# Nanobody mutations against Collinsella RelE

The target was the addiction module toxin RelE from Collinsella.

Target sequence: MTRLIFSDTFVDALADVQSERVYQRIITLVSYLEHMPEMGSPDVPEAARRRFGEGARKLVASPFDVLYLYDADRDEVHVDGLVHQRAL

Starting nanobody, numbered sequentially along the chain: QVQLVESGGGLVQAGGSLRLSCAASGSIFSFLTMGWYRQAPGKQRELVAAISLSGRINYADSVKGRFTLSRDNAKNTVYLQMNSLKPEDTAVYYCNVKRFGDYWGQGTQVTVSS

Backbone model:
Amino acid sequence: MTRLIFSDTFVDALADVQSERVYQRIITLVSYLEHMPEMGSPDVPEAARRRFGEGARKLVASPFDVLYLYDADRDEVHVDGLVHQRAL
Amino acid sequence: QVQLVESGGGLVQAGGSLRLSCAASGSIFSFLTMGWYRQAPGKQRELVAAISLSGRINYADSVKGRFTLSRDNAKNTVYLQMNSLKPEDTAVYYCNVKRFGDYWGQGTQVTVSS
């Protein structure tokens, strides 16, 4: 089972989510990464790749994207960002 | 809803130790913070220690160096190791998790006799 590691940046952004429904969607999608770490889309805007790494993937929980990196050698997912889709 | 199961309280002599545990239902990833608060008679409930989803821990100044908060993600459980206990630590200790709002355990009494 893949280990999930959360950044302070992600946690701070998650704390600002105003909708419980959106919060639950984010948590549900992130939980899937324990079993399917590569399920996220690699179609990440260049600005987001610069911020989060060239191998970044995204999970879509409108109006947000969850940005993460999968380290296959360590079998770790680094959940690094939660950004509004209009900010990308 | 979140269900919280607390254990580990009791009566102990000053200088002694206790370990509190709190197991939360659901995924650990659904909580922004997990930790402990305490309330002595006639006082307001105060933070003792809390750990964020990222692993950052915040302690009340009054317990730093004596209390250690730890988390077991596999068991969805936090532990509070309380060492060098003082009579001033006597209180009801409440497990707290924060998600979309605060969730509280029923509380466990800790009594430190001199």

All structures and binding outcomes here were predicted by computer, not measured.

## 1. Positions 32 and 54

Changing the nanobody's L to N at position 32 and S to Y at position 54 was predicted to be severely damaging. In CDR1, L32 had rested against target L14, A15 and Y23, while S54 in CDR2 had hydrogen-bonded to target D8. The mutant could not be placed reliably, and neither mutation could be blamed individually.

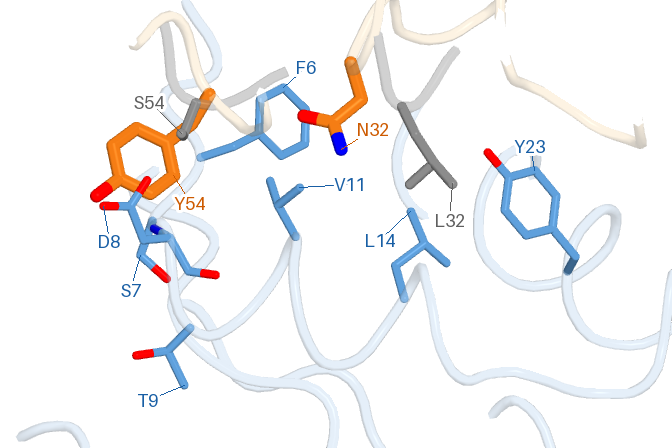
L to N at 32 and S to Y at 54 on the earlier pose near target D8, L14 and Y23, with old side chains gray, new ones orange and target residues blue. In every panel, a dashed line is a polar contact in that particular model; some don't hold up in repeat predictions, and the text doesn't count them.

## 2. Position 32

With L to P at position 32, predicted binding was far weaker. No dependable pose emerged. Proline probably could not match leucine's reach into the target's L14, A15 and Y23 patch, and may also have distorted the loop.

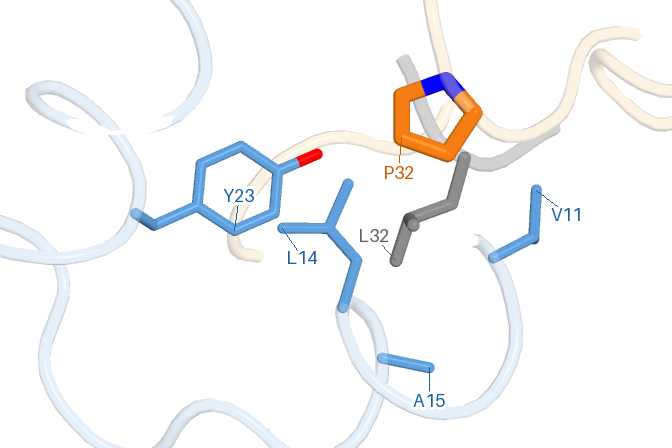
L to P at 32, overlaid on the earlier pose near target L14, A15 and Y23.

## 3. Position 32

L to S at position 32 was predicted to diminish binding sharply. The pose was again uncertain. Serine is small and polar, so this result and the proline one suggested that the patch needed a sizeable hydrophobic partner.

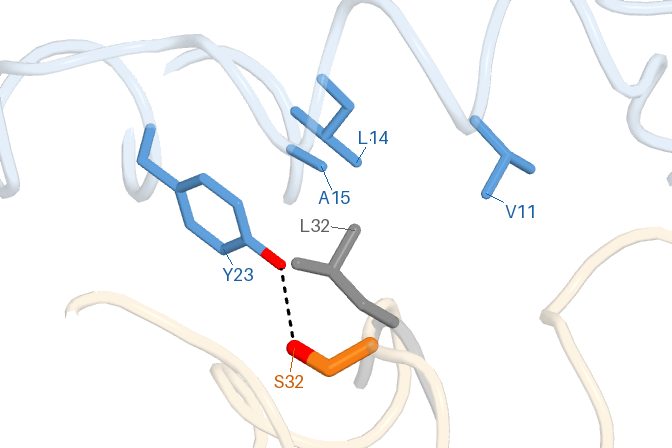
L to S at 32, with target V11, L14, A15 and Y23.

## 4. Position 31

F to A at position 31 was predicted to destabilize the complex. F31 had only grazed target Y23, and alanine made no lasting contact. However, nanobody S30 lost its backbone hydrogen bond to Y23, and nanobody F29 took up one instead, shifting from target E34 toward I27 and V30. The ring may therefore have supported CDR1's shape.

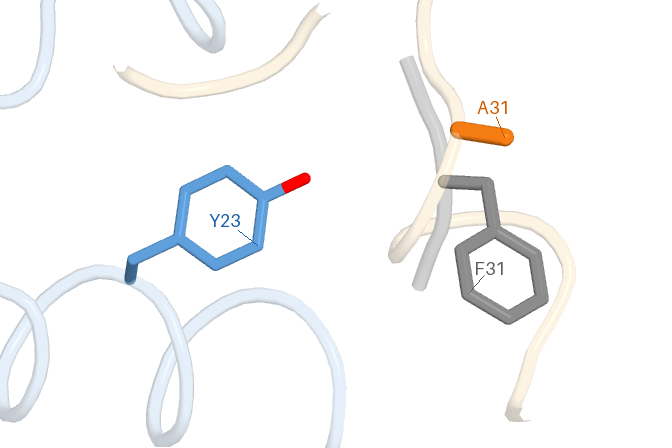
F to A at 31, beside target Y23.

## 5. Position 56

Predicted binding fell steeply with R to F at position 56. The CDR2 arginine had formed a salt bridge with target D8, and the mutant had no trustworthy pose. An uncharged ring was presumably a poor partner for that carboxylate.

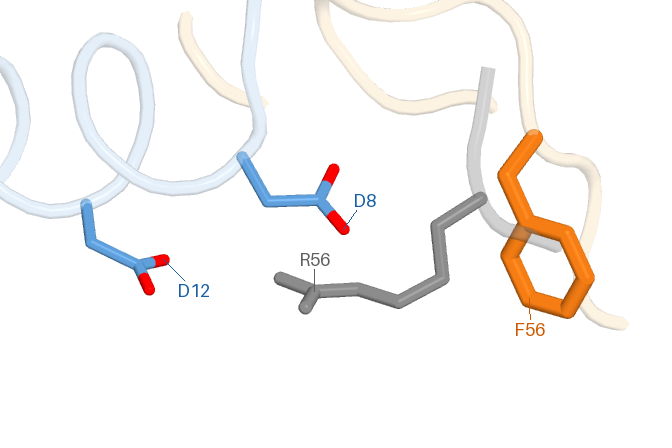
R to F at 56, near target D8 and D12.

## 6. Positions 28 and 33

Together, I to T at position 28 and T to S at position 33 were predicted to be advantageous. Neither CDR1 position touched the target consistently before or after, so contacts did not explain the gain. Both mutations were carried into the current lead.

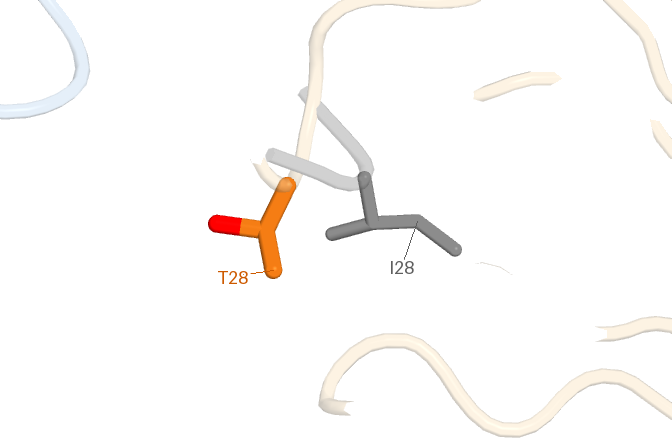
I to T at 28, with no target residue near enough to show.

## 7. Positions 32 and 100

Combining L to N at position 32 with F to M at position 100 was predicted to destabilize the complex greatly. The nanobody docked differently, with N32 against target Y23 and I27, away from L14 and A15. In CDR3, F100 had covered target Q18, S19, E20 and Y23, whereas M100 lay against D16 and Q18 and made a backbone hydrogen bond with A15. Losing L32 was a plausible cause, though not isolated here.

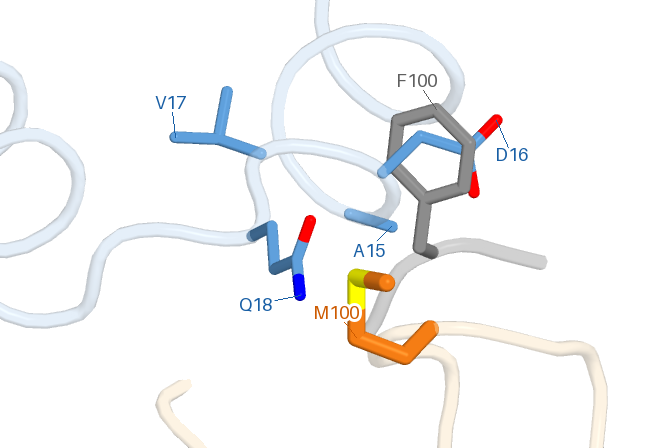
F to M at 100 near target A15 to Q18, with the old binder overlaid on the new pose.

## 8. Position 52

S to R at position 52 was predicted to boost binding. Serine had made no stable contact, but arginine formed salt bridges with target D8 and D12 and lay against V11. Its length and positive charge seemed well matched to this acidic helix face. This mutant became the current lead.

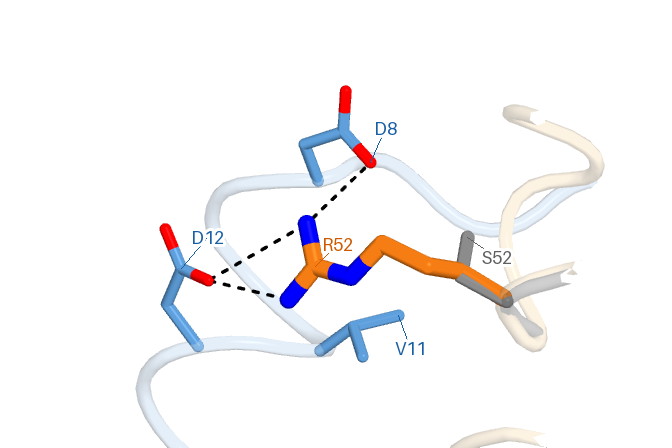
S to R at 52, with target D8, V11 and D12.

## 9. Position 54

Predicted binding was much weaker after S to D at position 54. Serine had hydrogen-bonded to target D8, and the mutant found no convincing pose. Aspartate likely replaced that bond with repulsion between like charges.

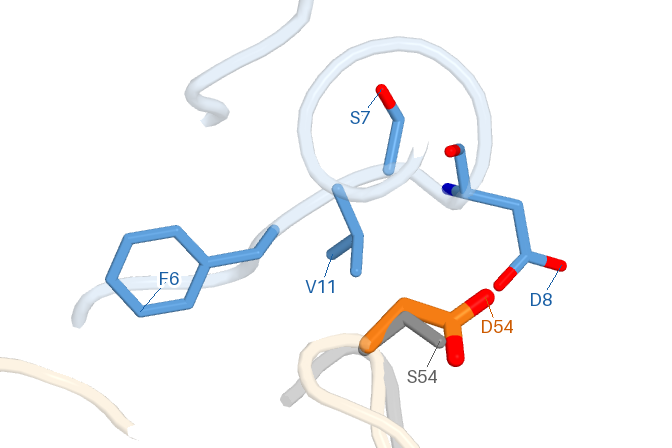
S to D at 54, overlaid on the earlier pose near target S7, D8 and V11.

## 10. Position 52

R to Y at position 52 was predicted to be damaging. Tyrosine still touched target V11, but the salt bridges to D8 and D12 disappeared. Bulk alone apparently could not substitute for charge.

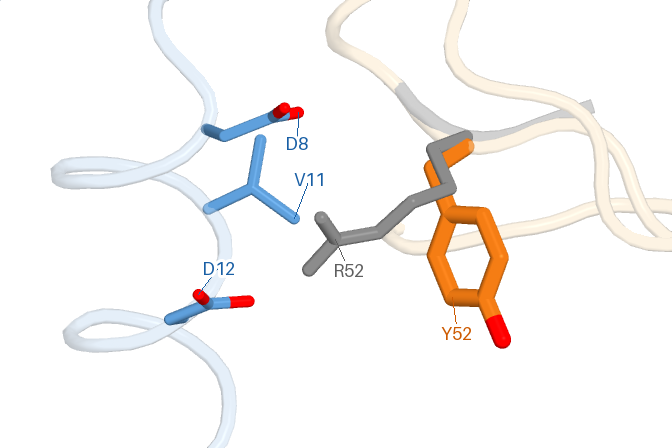
R to Y at 52, with target D8, V11 and D12.

## 11. Positions 28 and 100

The mutant with T to V at position 28 and F to W at position 100 had weaker predicted binding. V28 lost threonine's faint touch on target I27, while W100 kept phenylalanine's partners and added target V17. Wider coverage brought no net benefit, although either mutation could have caused the drop.

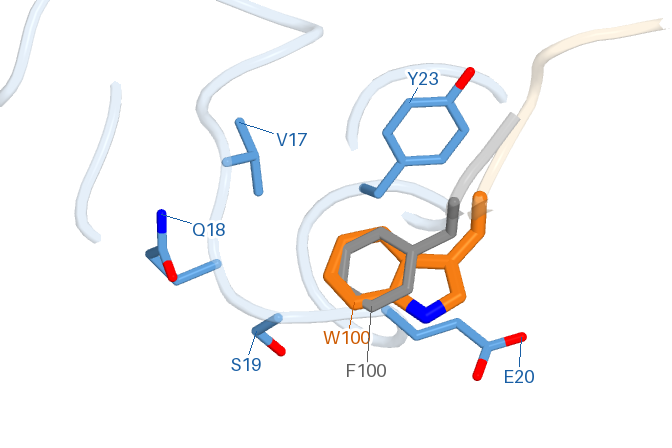
F to W at 100, with target V17 to E20 and Y23.

## 12. Positions 99 and 100

R to W at position 99 plus F to H at position 100 was predicted to diminish binding drastically. In the current lead, CDR3's R99 leaned on target Y23, formed a salt bridge with E20 and hydrogen-bonded to Q24. The mutant lacked a reliable pose, perhaps because tryptophan lacked the charge, though histidine's share was unknown.

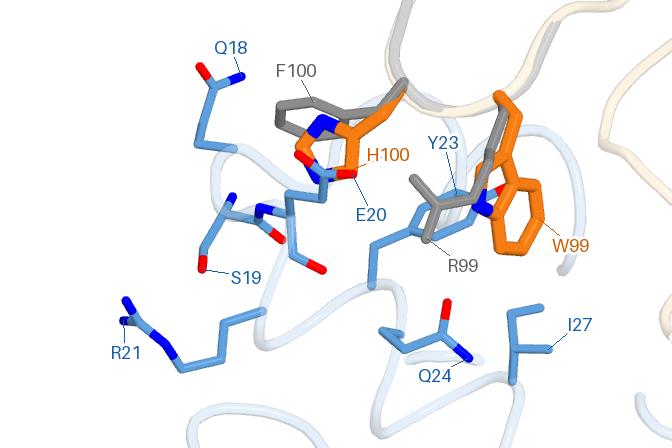
R to W at 99 and F to H at 100, overlaid on the earlier pose near target E20, Y23 and Q24.

## 13. Positions 29 and 52

Pairing F to L at position 29 with R to S at position 52 was predicted to be highly damaging. F29 had sat against target strand residues L4 and F6 and helix residue E34, while R52 had engaged D8, V11 and D12. Neither replacement held a contact, so both losses could have contributed.

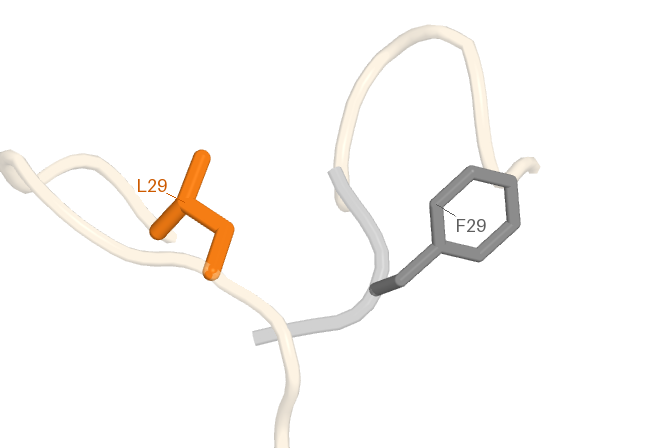
F to L at 29, with the old binder overlaid on the new pose and no target residue close enough to draw.

## 14. Position 53

L to M at position 53 was predicted to be tolerated, with essentially no change. Methionine kept the CDR2 leucine's contacts with target F6 and V11 and also reached F10 and L14. Either hydrophobic side chain seemed to suit this surface, and the current lead retained leucine.

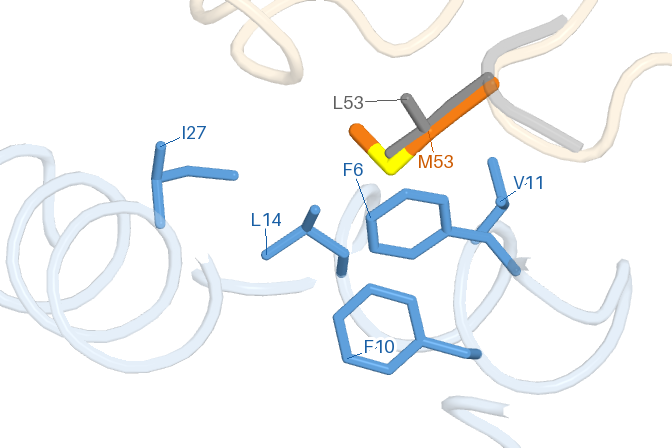
L to M at 53, with target F6, F10, V11 and L14.

## 15. Positions 52 and 100

Predicted binding dropped heavily with R to N at position 52 and F to R at position 100. In an altered pose, N52 hydrogen-bonded to target E34 instead of engaging D8 and D12. R100 formed a salt bridge with target E20, hydrogen-bonded to V17's backbone and touched L14, A15 and Y23. These contacts apparently could not compensate for the original arrangement.

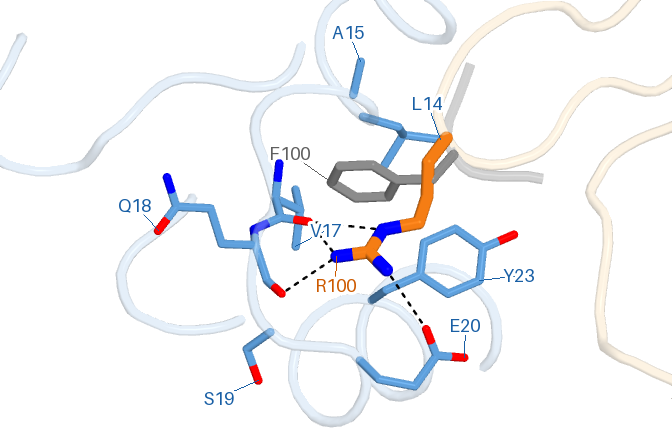
F to R at 100 near target V17, E20 and Y23, with the old binder overlaid on the new pose.

## 16. Position 99

R to Y at position 99 was predicted to destabilize the complex severely. No credible pose remained. Like tryptophan, tyrosine could not form the salt bridge to target E20, which suggested that this site wanted a flexible, positive side chain.

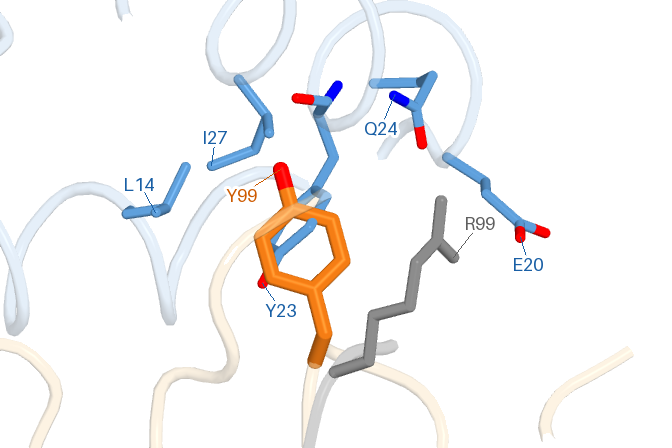
R to Y at 99, overlaid on the earlier pose near target E20, Y23 and Q24.

## 17. Position 100

Predicted binding was stronger with F to G at position 100. Glycine gave up the ring's contacts with target Q18, S19, E20 and Y23. Nanobody R99 no longer pressed against E20, but nanobody L32 gained contact with target V11. Removing bulk may have let the loops settle better, and this mutant became the current lead.

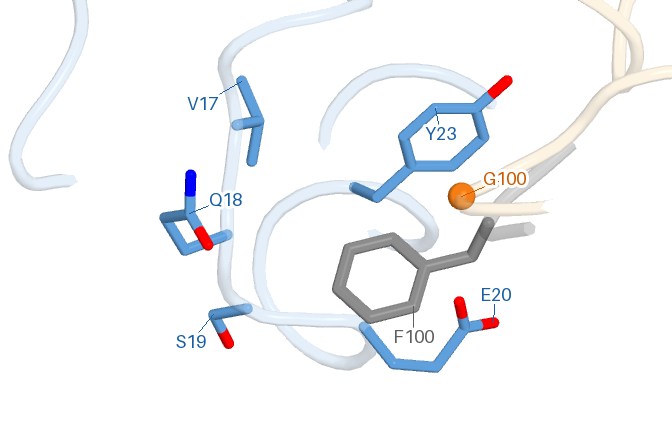
F to G at 100, near target V17 to E20 and Y23.

## 18. Position 30

S to I at position 30 was predicted to diminish binding substantially. The backbone hydrogen bond to target Y23 survived, and isoleucine added contacts with target I27 and S31. However, nanobody F29 lost target L4 and F6, and nanobody L32 lost V11. The branched side chain probably displaced its CDR1 neighbors.

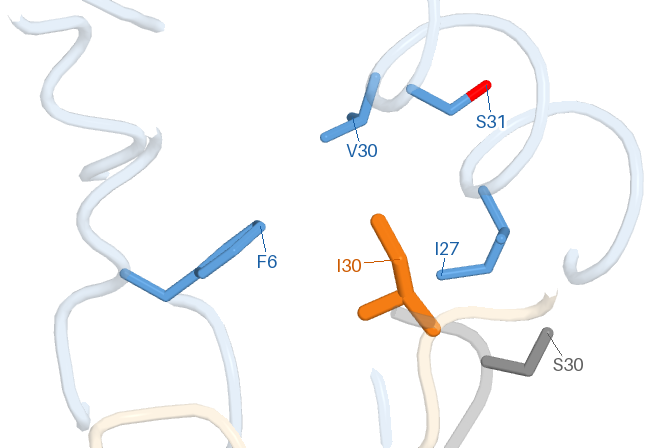
S to I at 30, with target F6, I27, V30 and S31.

## 19. Position 52

Reverting R to S at position 52 was predicted to be very damaging. Serine held none of arginine's contacts with target D8, V11 and D12, reinforcing the case for a long, positive side chain here.

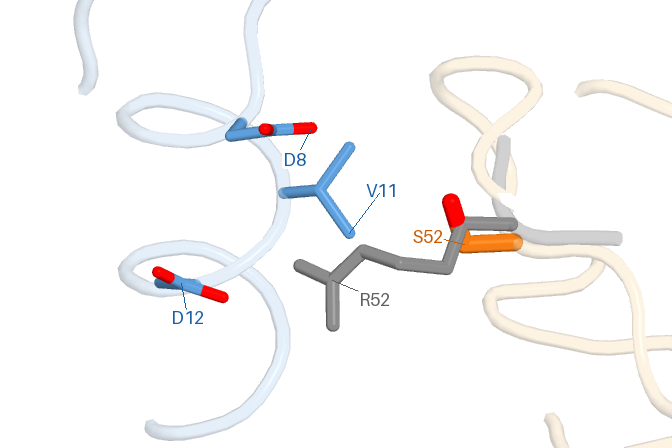
R to S at 52, with target D8, V11 and D12.

## What the predictions favored

The best design was mutant 17, which carried T28, S33, R52 and G100. Its interface was modelled with confidence, and its predicted binding was far stronger than the starting nanobody's.

Final sequence: QVQLVESGGGLVQAGGSLRLSCAASGSTFSFLSMGWYRQAPGKQRELVAAIRLSGRINYADSVKGRFTLSRDNAKNTVYLQMNSLKPEDTAVYYCNVKRGGDYWGQGTQVTVSS

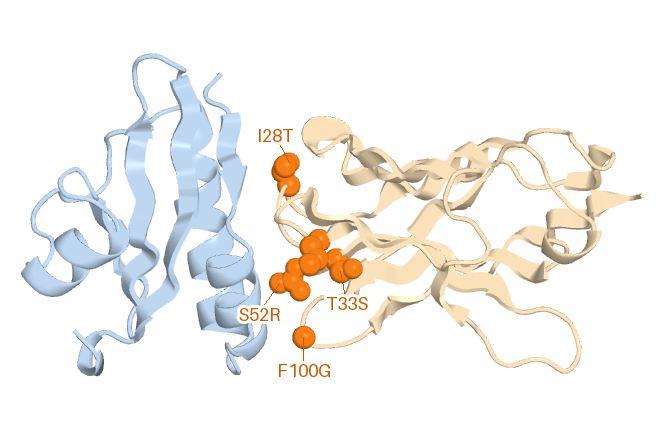
The final complex, with the target pale blue, the nanobody pale orange and side chains that differ from the start as orange spheres.

The predictions favored positive charge opposite the target's acidic residues: nanobody R52 at D8 and D12, R56 at D8, and R99 at E20. Nanobody S54 supplied a small hydrogen-bonding partner for D8.

They also favored hydrophobic side chains on the target's nonpolar surface: nanobody L32 against V11, L14, A15 and Y23, and leucine or methionine at 53 against F6 and V11. Nanobody F29 covered target L4 and F6, though it was never mutated alone. Serine suited nanobody position 30, whose backbone bonded to target Y23, phenylalanine suited 31, and glycine did best at 100.

The changes to avoid in the nanobody were aromatic replacements for the interface arginines, serine at 52, negative charge at 54, proline or small polar residues at 32, alanine at 31 and branched bulk at 30. Extra contacts alone did not ensure stronger predicted binding.